The target is the UPF0250 protein Thpro_021183 from Pseudomonadota.

Target sequence: MSDREQDGAETSFEFPCRFPIKVFGPAVPEFRGRVLALIREHAATVDDDAVRENLSRGGRYLSLTVTIEATDRAQLDAIYRALTACELVTMAL

Starting nanobody, numbered sequentially along the chain: QVQLQESGGGLVQAGGSLRLSCAASERISNIPYMGWFRQAPGREREFLAQIMLKIGIPYYAESVKDRTTISRDNAKNTVYLEMNNLNADDTGIYFCAASLGYMLKGTENVDYWGQGTQVTVSS

Predicted complex (target, then binder):
Amino acid sequence: MSDREQDGAETSFEFPCRFPIKVFGPAVPEFRGRVLALIREHAATVDDDAVRENLSRGGRYLSLTVTIEATDRAQLDAIYRALTACELVTMAL
Amino acid sequence: QVQLQESGGGLVQAGGSLRLSCAASERISNIPYMGWFRQAPGREREFLAQIMLKIGIPYYAESVKDRTTISRDNAKNTVYLEMNNLNADDTGIYFCAASLGYMLKGTENVDYWGQGTQVTVSS
């Protein structure tokens, strides 16, 4: 019996599942709204209280953790593609 | 600290395909982004594709997205680039890249580069 790496668990979970999306970008007024709009285009149920916001130490960057009810892999692909295409987004994890 | 080694380059006929591999010295599940750039003679390095390794999400440059696939094999610590329907403009050095922070949308965010592998498309 080999020691098996559980690597795949991070990329293909059973759906539906709660999935935290971390998005980073500049601390500008429109950042939160733009990110939420992009995510909501693909995830119908995003509670405002499921959004965690943190300002970086220097105040230049904002991180948002948006927890969604992920329904399938295609939904996640679409969300991350939209976030990656957004000029305000510097990192989406 | 991350070392990247490309393989799979060489001479390819126009209309053909390439399949490149990039082996990492670390577990790729611990690397936020990996991807591919290329450099044609006399040109700057051009972004081709990235993969967000936490969940394997690809993102492609618009100019090549219709014929390009990035993928990964976590067990082999390897990221792959396939590109179809090659032409002479695809000739260049193809570089594997990794970022421990920001997306690979440009060279300024790359933390580690591979040595590069030459791909030459004959016409």
């Amino acid at each position: 019996m080999s020691d098996r790496e559980q690597d795949g668990a991070e990329t293909s979970f059973e759906f539906p599942c709660r999935f935290p999306i971390k998005v980073f970008g500049p601390a500008v007024p429109e950042f939160r709204g733009r990110v939420l709009a992009l995510i909501r285009e693909h995830a119908a149920t995003v509670d405002d209280d499921a959004v965690r916001e943190n300002l970086s130490r220097g105040g230049r960057y904002l991180s948002l953790t948006v927890t969604i009810e992920a329904t399938d892999r295609a939904q996640l692909d679409a969300i991350y593609r939209a976030l990656t295409a957004c000029e305000l987004v510097t990192m989406a994890l | 600290q991350v070392q990247l080694q490309e393989s799979g380059g060489g001479l390819v006929q126009a209309g053909g395909s390439l399949r490149l591999s990039c082996a990492a010295s670390e577990r790729i599940s611990n690397i936020p982004y990996m991807g591919w750039f290329r450099q044609a003679p006399g040109r700057e390095r051009e972004f081709l594709a990235q993969i967000m390794l936490k969940i394997g999400i690809p993102y492609y440059a618009e100019s090549v997205k219709d014929r390009t696939t990035i993928s990964r094999d976590n067990a082999k610590n390897t990221v792959y680039l396939e590109m179809n329907n090659l032409n002479a403009d695809d000739t260049g050095i193809y570089f594997c890249a990794a970022s421990l922070g920001y997306m690979l949308k440009g060279t300024e965010n790359v933390d580690y580069w591979g040595q590069g592998t030459q791909v030459t498309v004959s016409s």

All structures and outcomes here are computed predictions, and none is a laboratory measurement.

## Arginine at 106

What does G106R do in the nanobody's CDR3? The mutant performs about as well as the starting design in silico. Neither glycine nor arginine holds a steady target contact here, while binder Lys105 loses its hydrogen bond to the backbone of target Val89. The starting design remains the current lead.

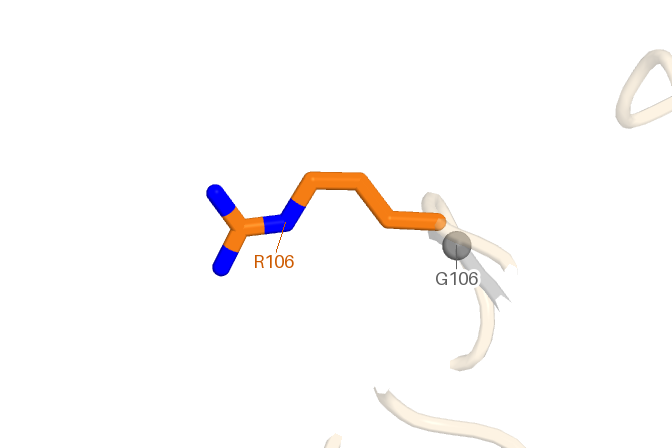
G106R, with the old side chain in gray and the new in orange; target residues, blue in close-ups, are too distant to be drawn here. Here and below, any dashes link polar atoms that lie close in one sampled model; the text follows the consensus of the predictions, so the two can differ.

## Leucine at 55

How does I55L fare in CDR2? It outperforms the starting design in silico and becomes the current lead. Leucine keeps the backbone hydrogen bond to target Arg73 and the packing on Tyr80, but trades target Thr11 and Phe19 for Phe13 and Arg73. Its branch lies farther from the backbone, which may suit this aromatic patch, even though binder Gly56, Tyr59 and Lys105 each lose a contact.

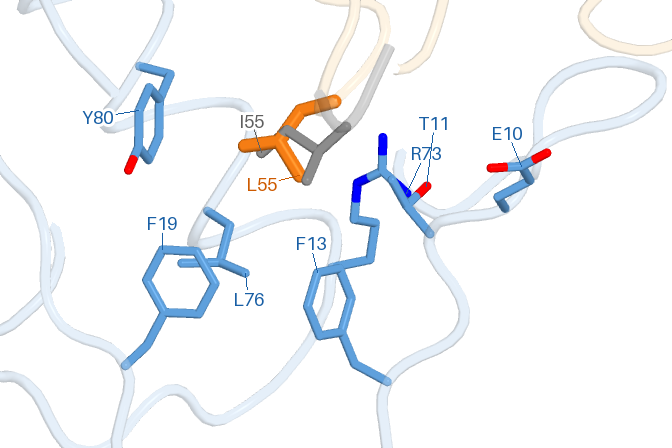
I55L beside target Phe13, Phe19, Arg73 and Tyr80.

## Positions 57 and 102

What follows from I57A+Y102M? This mutant underperforms in silico and is set aside. In CDR2, Ile57 rests against target Asp77, Tyr80 and Arg81, whereas alanine only grazes that helix. In CDR3, Tyr102 lies on target Thr90 and Met91, whereas methionine merely brushes Thr90 and Tyr61. Either loss could be responsible.

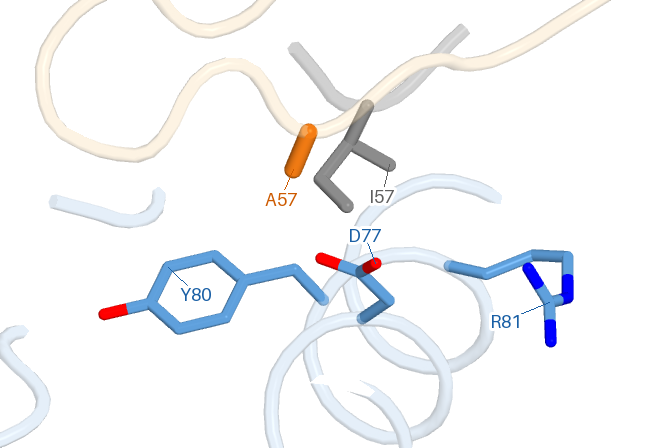
I57A with target Asp77, Tyr80 and Arg81.

## Glutamine at 102

And Y102Q by itself? It matches the current lead in silico and is not adopted. Glutamine stays against target Thr90 but gives up Met91, suggesting that an aromatic ring is dispensable here.

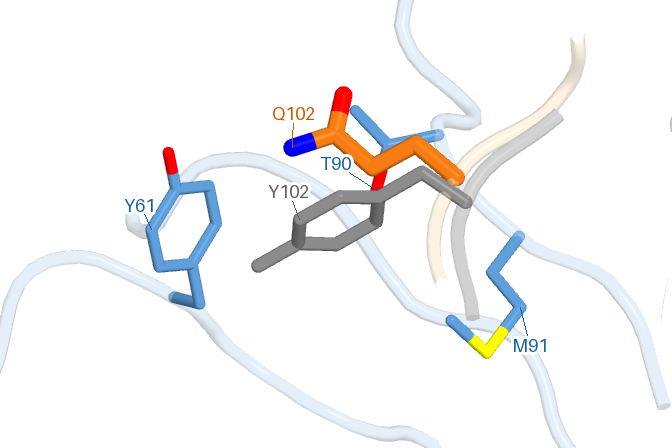
Y102Q with target Tyr61, Thr90 and Met91.

## Phenylalanine at 55

What is the effect of L55F? The current lead stays, as the mutant underperforms in silico. Phenylalanine retains leucine's contacts with target Phe13, Arg73 and Tyr80 and adds Phe19. The contacts do not explain the decline, though a rigid ring may fit less comfortably.

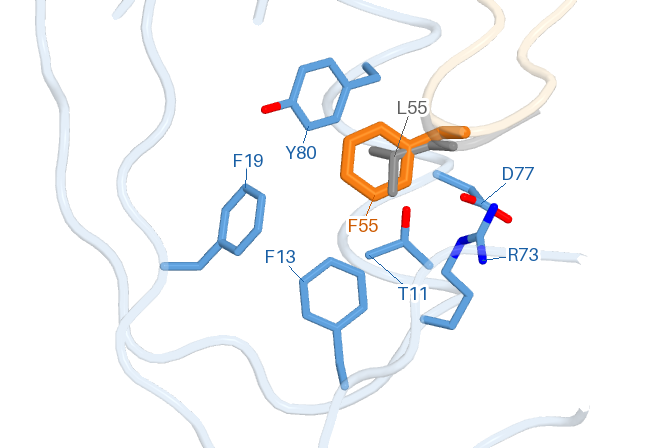
L55F among target Phe13, Phe19, Arg73 and Tyr80.

## Serine at 33

How does Y33S play out in CDR1? It underperforms by a wide margin in silico and is dropped. Tyr33 hydrogen-bonds to the backbone of target Ala92, and with serine the model cannot place the nanobody reliably. Serine also has a hydroxyl, but is probably too short to reach that strand.

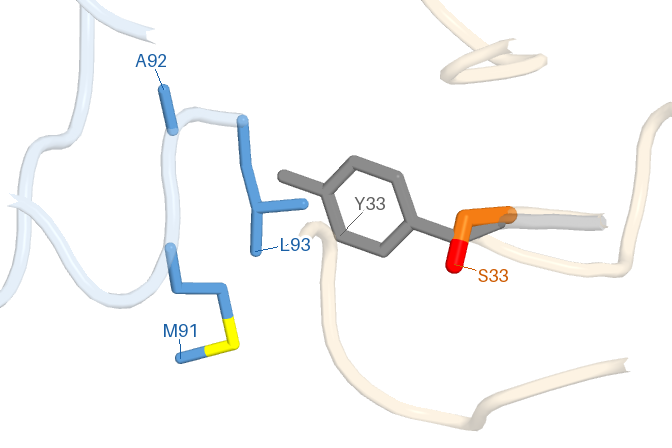
Y33S, laid onto the earlier design's pose, with target Met91, Ala92 and Leu93.

## Positions 103 and 106

What does M103I+G106R bring to CDR3? The pair outperforms the current lead in silico, and both replacements carry forward. Ile103 preserves methionine's backbone-to-backbone hydrogen bond with target Thr90 and its packing on Thr84, Thr90 and Met91, and also reaches Val89. Arg106 still has no steady partner and was neutral alone, so isoleucine, which favors strand-like backbones, is the likelier contributor.

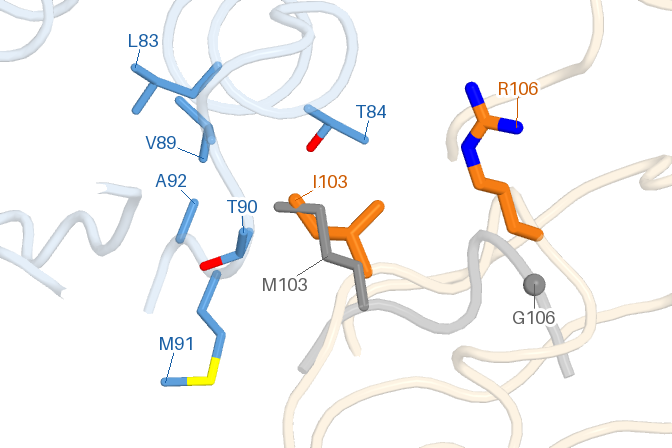
M103I+G106R with target Thr84, Val89, Thr90 and Met91.

## Positions 102 and 105

Where does Y102T+K105Y leave the design? In silico it underperforms badly, so neither replacement is kept. In the current lead, Tyr102 covers target Thr90 and Met91, and Lys105 hydrogen-bonds to the backbone of target Thr84. The mutant has no dependable binding pose. Since position 102 tolerates glutamine, losing lysine's flexible hydrogen-bond donor is a plausible cause, but it is not tested alone.

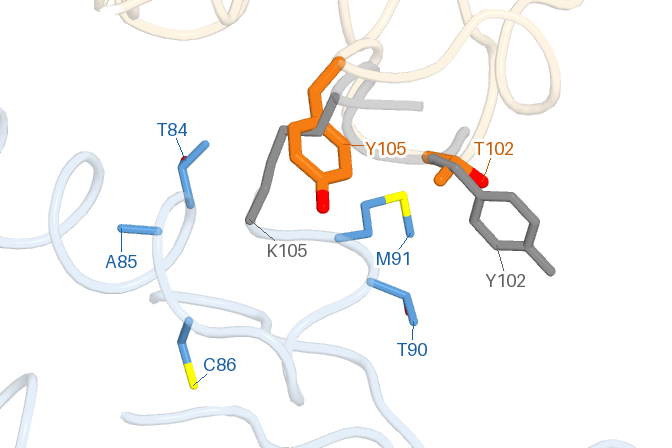
Y102T+K105Y near target Thr84, Cys86, Thr90 and Met91.

## Leucine at 52

What happens with M52L in CDR2? The mutant outperforms the current lead in silico and takes its place. Methionine touches target Tyr80 and Leu93, while leucine touches only Tyr80. However, binder Tyr33 now settles against Leu93, and binder Gly56 regains a backbone hydrogen bond to target Arg73. The more compact side chain may let its neighbors seat better.

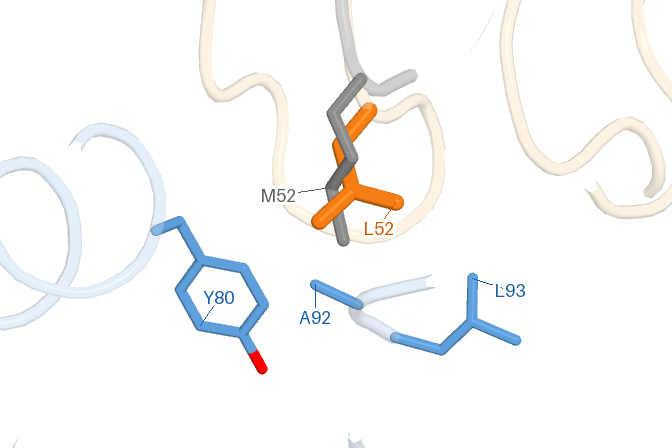
M52L with target Tyr80, Ala92 and Leu93.

## Positions 50 and 102

How does Q50S+Y102S compare? It underperforms in silico and goes no further. In CDR2, Gln50 just brushes target Thr84, and serine has no steady contact. Ser102 only skims target Thr90, on which tyrosine rests. Binder Pro32 and Tyr33 pick up target Met91 as Tyr33 leaves Leu93, which apparently does not make up for the two shortened side chains.

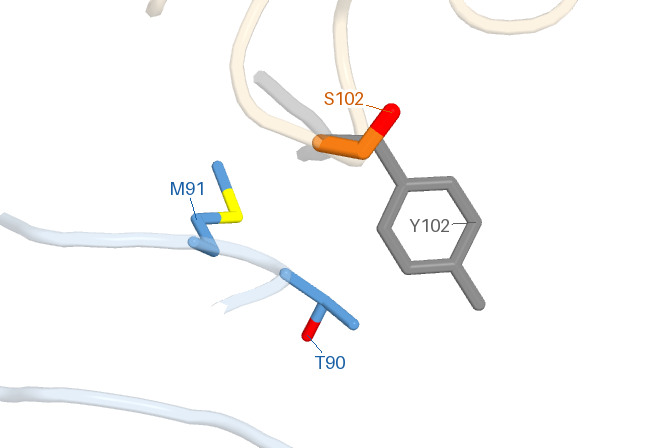
Y102S with target Thr90 and Met91.

## Alanine at 55

What comes of L55A? The mutant underperforms in silico, and leucine stays. Alanine keeps the backbone hydrogen bond to target Arg73 but loses the packing that leucine now makes on Phe13, Phe19 and Tyr80. The nanobody shifts, bringing its Leu52 and Lys54 against target Leu93. A methyl group seems too small for the aromatic patch.

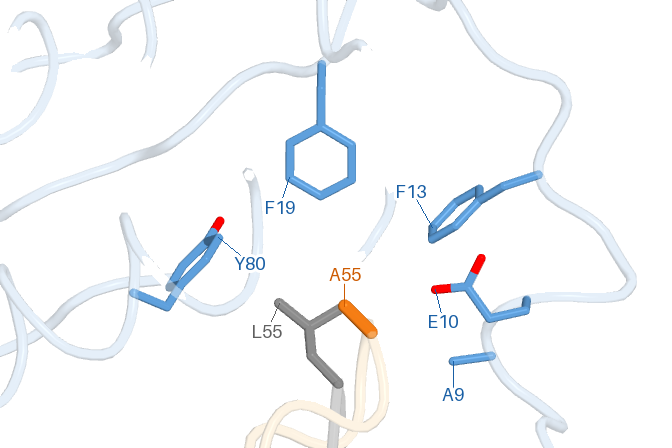
L55A with target Phe13, Phe19 and Tyr80.

## Valine at 103

Does I103V make a difference? It underperforms the current lead in silico and is discarded. Valine holds the backbone hydrogen bond and packing with target Thr90, but no longer reaches Thr84, Val89 or Met91. Binder Gly56 also loses its bond to target Arg73. Valine shares isoleucine's branching, so the missing carbon probably matters.

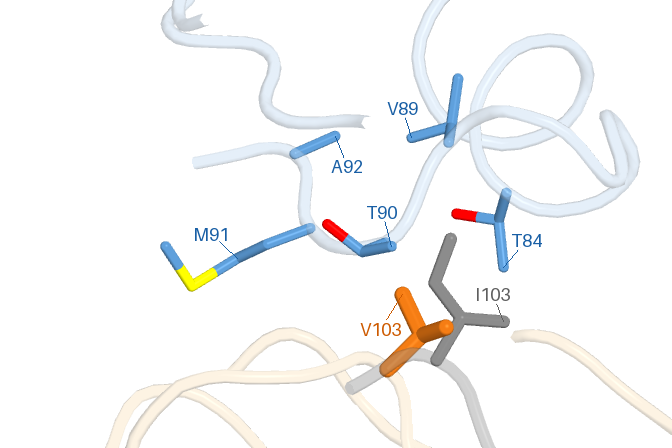
I103V with target Thr84, Val89, Thr90 and Met91.

## Serine at 54

What does K54S change in CDR2? Performance in silico is essentially level, and the current lead stands. Neither lysine nor serine contacts the target steadily, while binder Tyr33 exchanges target Leu93 for Met91. The positive charge appears to contribute little.

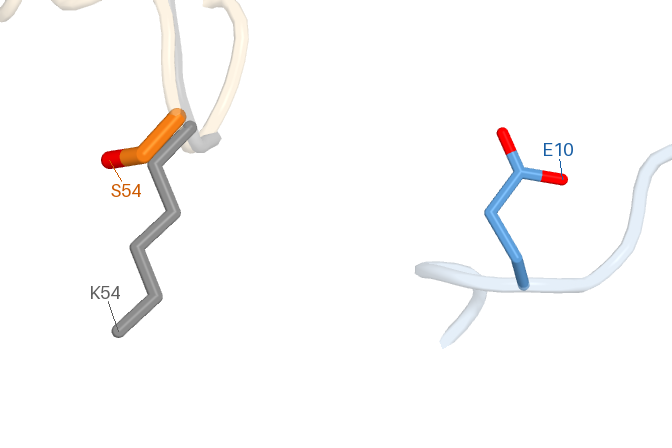
K54S near target Glu10.

## Proline at 57

How does the design respond to I57P? It underperforms severely in silico, so isoleucine remains. Ile57 lies against target Asp77 and Tyr80, but proline yields no trustworthy pose. Its ring restricts the backbone and removes the amide hydrogen, which could distort the CDR2 segment that also carries Leu55 and Gly56.

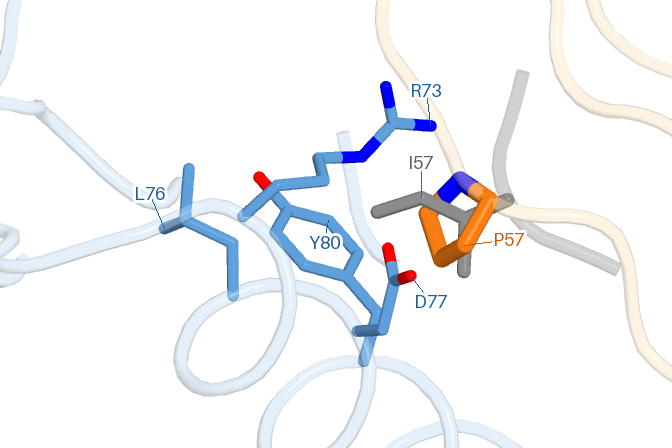
I57P with target Arg73, Leu76, Asp77 and Tyr80.

## Isoleucine at 101

What about G101I in CDR3? This replacement underperforms in silico and is left behind. Like glycine, isoleucine makes only glancing contact with target Thr90 and Met91, and binder Tyr33 swaps target Leu93 for Met91. The contacts offer no clear explanation, though the loop may need glycine's flexibility.

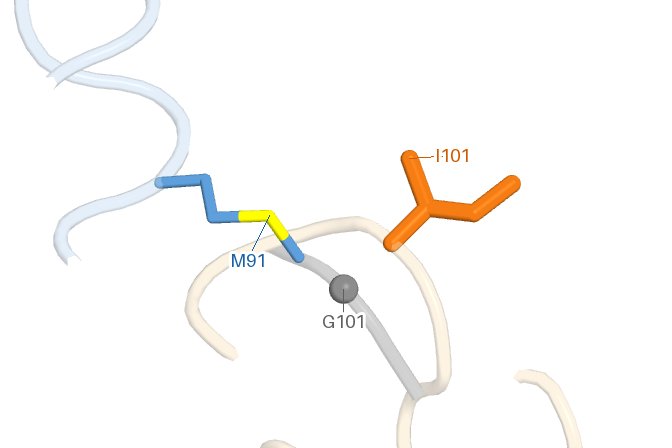
G101I near target Met91.

## Positions 28, 32 and 54

What is the result of I28T+P32A+K54S? The mutant outperforms the current lead in silico, and all three replacements are adopted. In CDR1, position 28 has no steady target contact before or after, and Ala32 grazes target Leu93 as proline does. Ser54, neutral alone, now brushes target Gly8. These faint contacts do not account for the gain, and no single replacement can be credited.

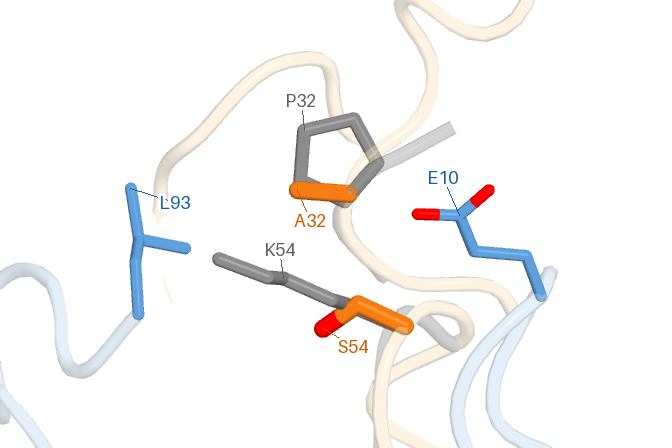
K54S+P32A with target Glu10 and Leu93.

## Positions 33, 57 and 105

How does Y33M+I57Y+K105L turn out? It greatly underperforms in silico and is rejected. The model finds no convincing pose. Methionine and leucine side chains cannot supply the hydrogen bonds that Tyr33 and Lys105 make to the backbone of target Ala92 and Thr84. Tyrosine also adds bulk where Ile57 meets target Asp77 and Tyr80. Any of these could contribute.

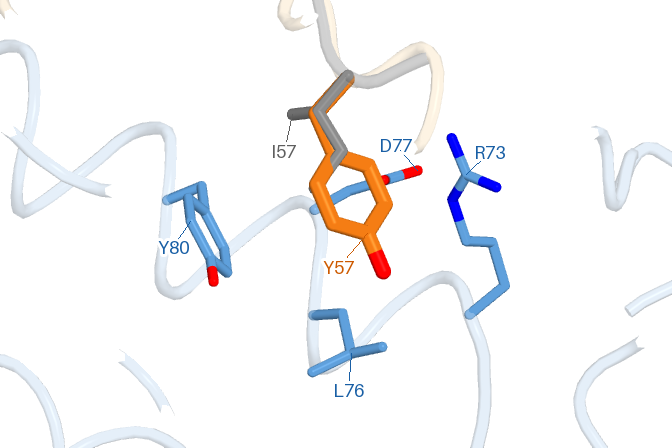
I57Y, laid onto the earlier design's pose, with target Arg73, Leu76, Asp77 and Tyr80.

## Positions 33, 52 and 57

What does Y33L+L52E+I57W produce? The mutant underperforms heavily in silico, leaving the current lead in place. Its placement on the target is uncertain. Leu33 lacks the hydroxyl that bonds to target Ala92, Glu52 puts a charge where leucine meets target Tyr80, and Trp57 is much larger than the isoleucine beside target Asp77 and Tyr80. Their effects cannot be separated.

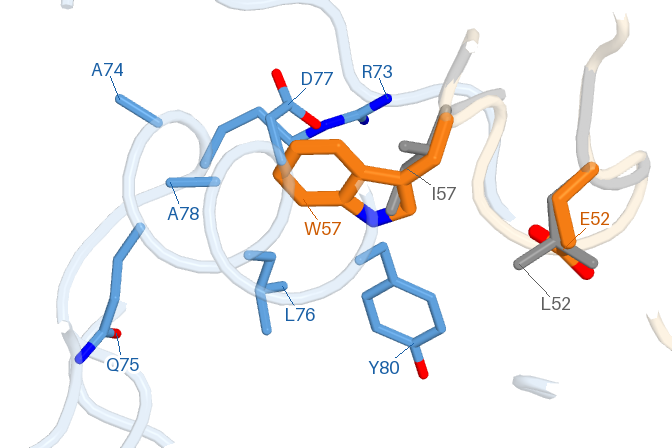
I57W+L52E, laid onto the earlier design's pose, with target Arg73, Asp77 and Tyr80.

## Isoleucine at 59

What is the outcome of Y59I in CDR2? In silico it underperforms sharply and is not retained. Tyrosine spans target Arg81, Thr84 and Ala85, while isoleucine keeps the first two and trades Ala85 for Tyr80. That modest change hardly explains so large a drop, but a broad, flat ring may cover this helix face better.

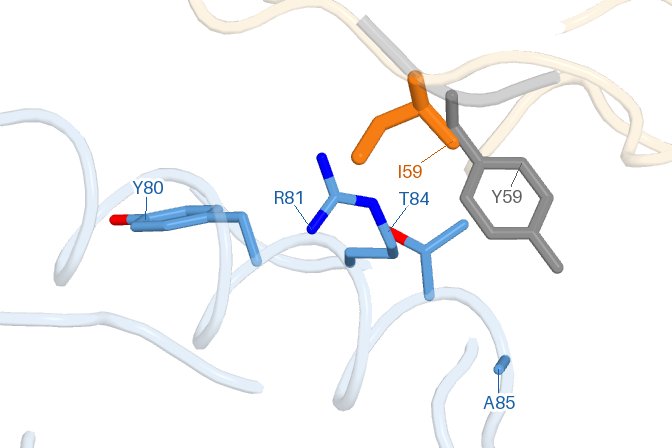
Y59I with target Tyr80, Arg81, Thr84 and Ala85.

## The resulting design

The best design carries I28T+P32A+M52L+K54S+I55L+M103I+G106R. It far outperforms the starting nanobody in silico, and its interface is predicted with confidence.

Final sequence: QVQLQESGGGLVQAGGSLRLSCAASERTSNIAYMGWFRQAPGREREFLAQILLSLGIPYYAESVKDRTTISRDNAKNTVYLEMNNLNADDTGIYFCAASLGYILKRTENVDYWGQGTQVTVSS

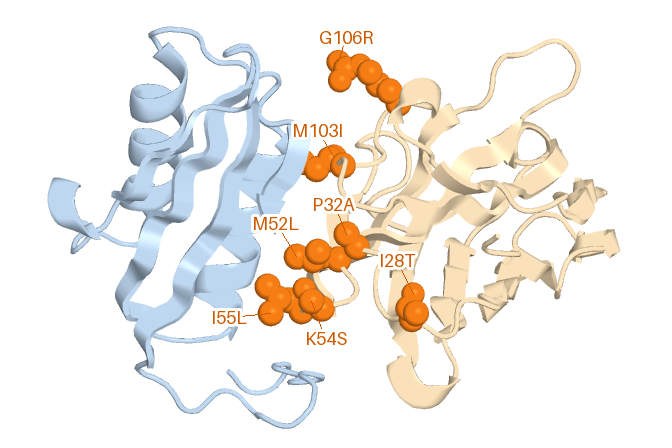
The final complex, with the target in pale blue, the binder in pale orange and side chains that differ from the start as orange spheres.

## What this target wants

Along the target's helix and neighboring aromatic patch, the predictions favor medium-sized aliphatic side chains in CDR2. Binder Leu55 fits against target Phe13, Phe19 and Tyr80, Leu52 against Tyr80, and Ile57 against Asp77 and Tyr80. The backbones of binder Leu55 and Gly56 hydrogen-bond to target Arg73. Farther along the helix, tyrosine is preferred at binder position 59, over target Arg81, Thr84 and Ala85.

At the target's strand, the predictions favor binder Ile103, which pairs its backbone with target Thr90 and packs on Thr84, Val89 and Met91. They also support keeping binder Tyr33 and Lys105, which bond to the backbone of target Ala92 and Thr84, though Lys105 is only ever replaced alongside other residues. Binder position 102 accepts tyrosine or glutamine, and positions 54 and 106 appear permissive.

In the binder, the predictions argue against serine at 33, alanine or phenylalanine at 55, proline at 57, isoleucine at 59 or 101, and valine at 103. The advantage generally goes to side chains that fit closely and preserve the hydrogen bonds to the target's backbone.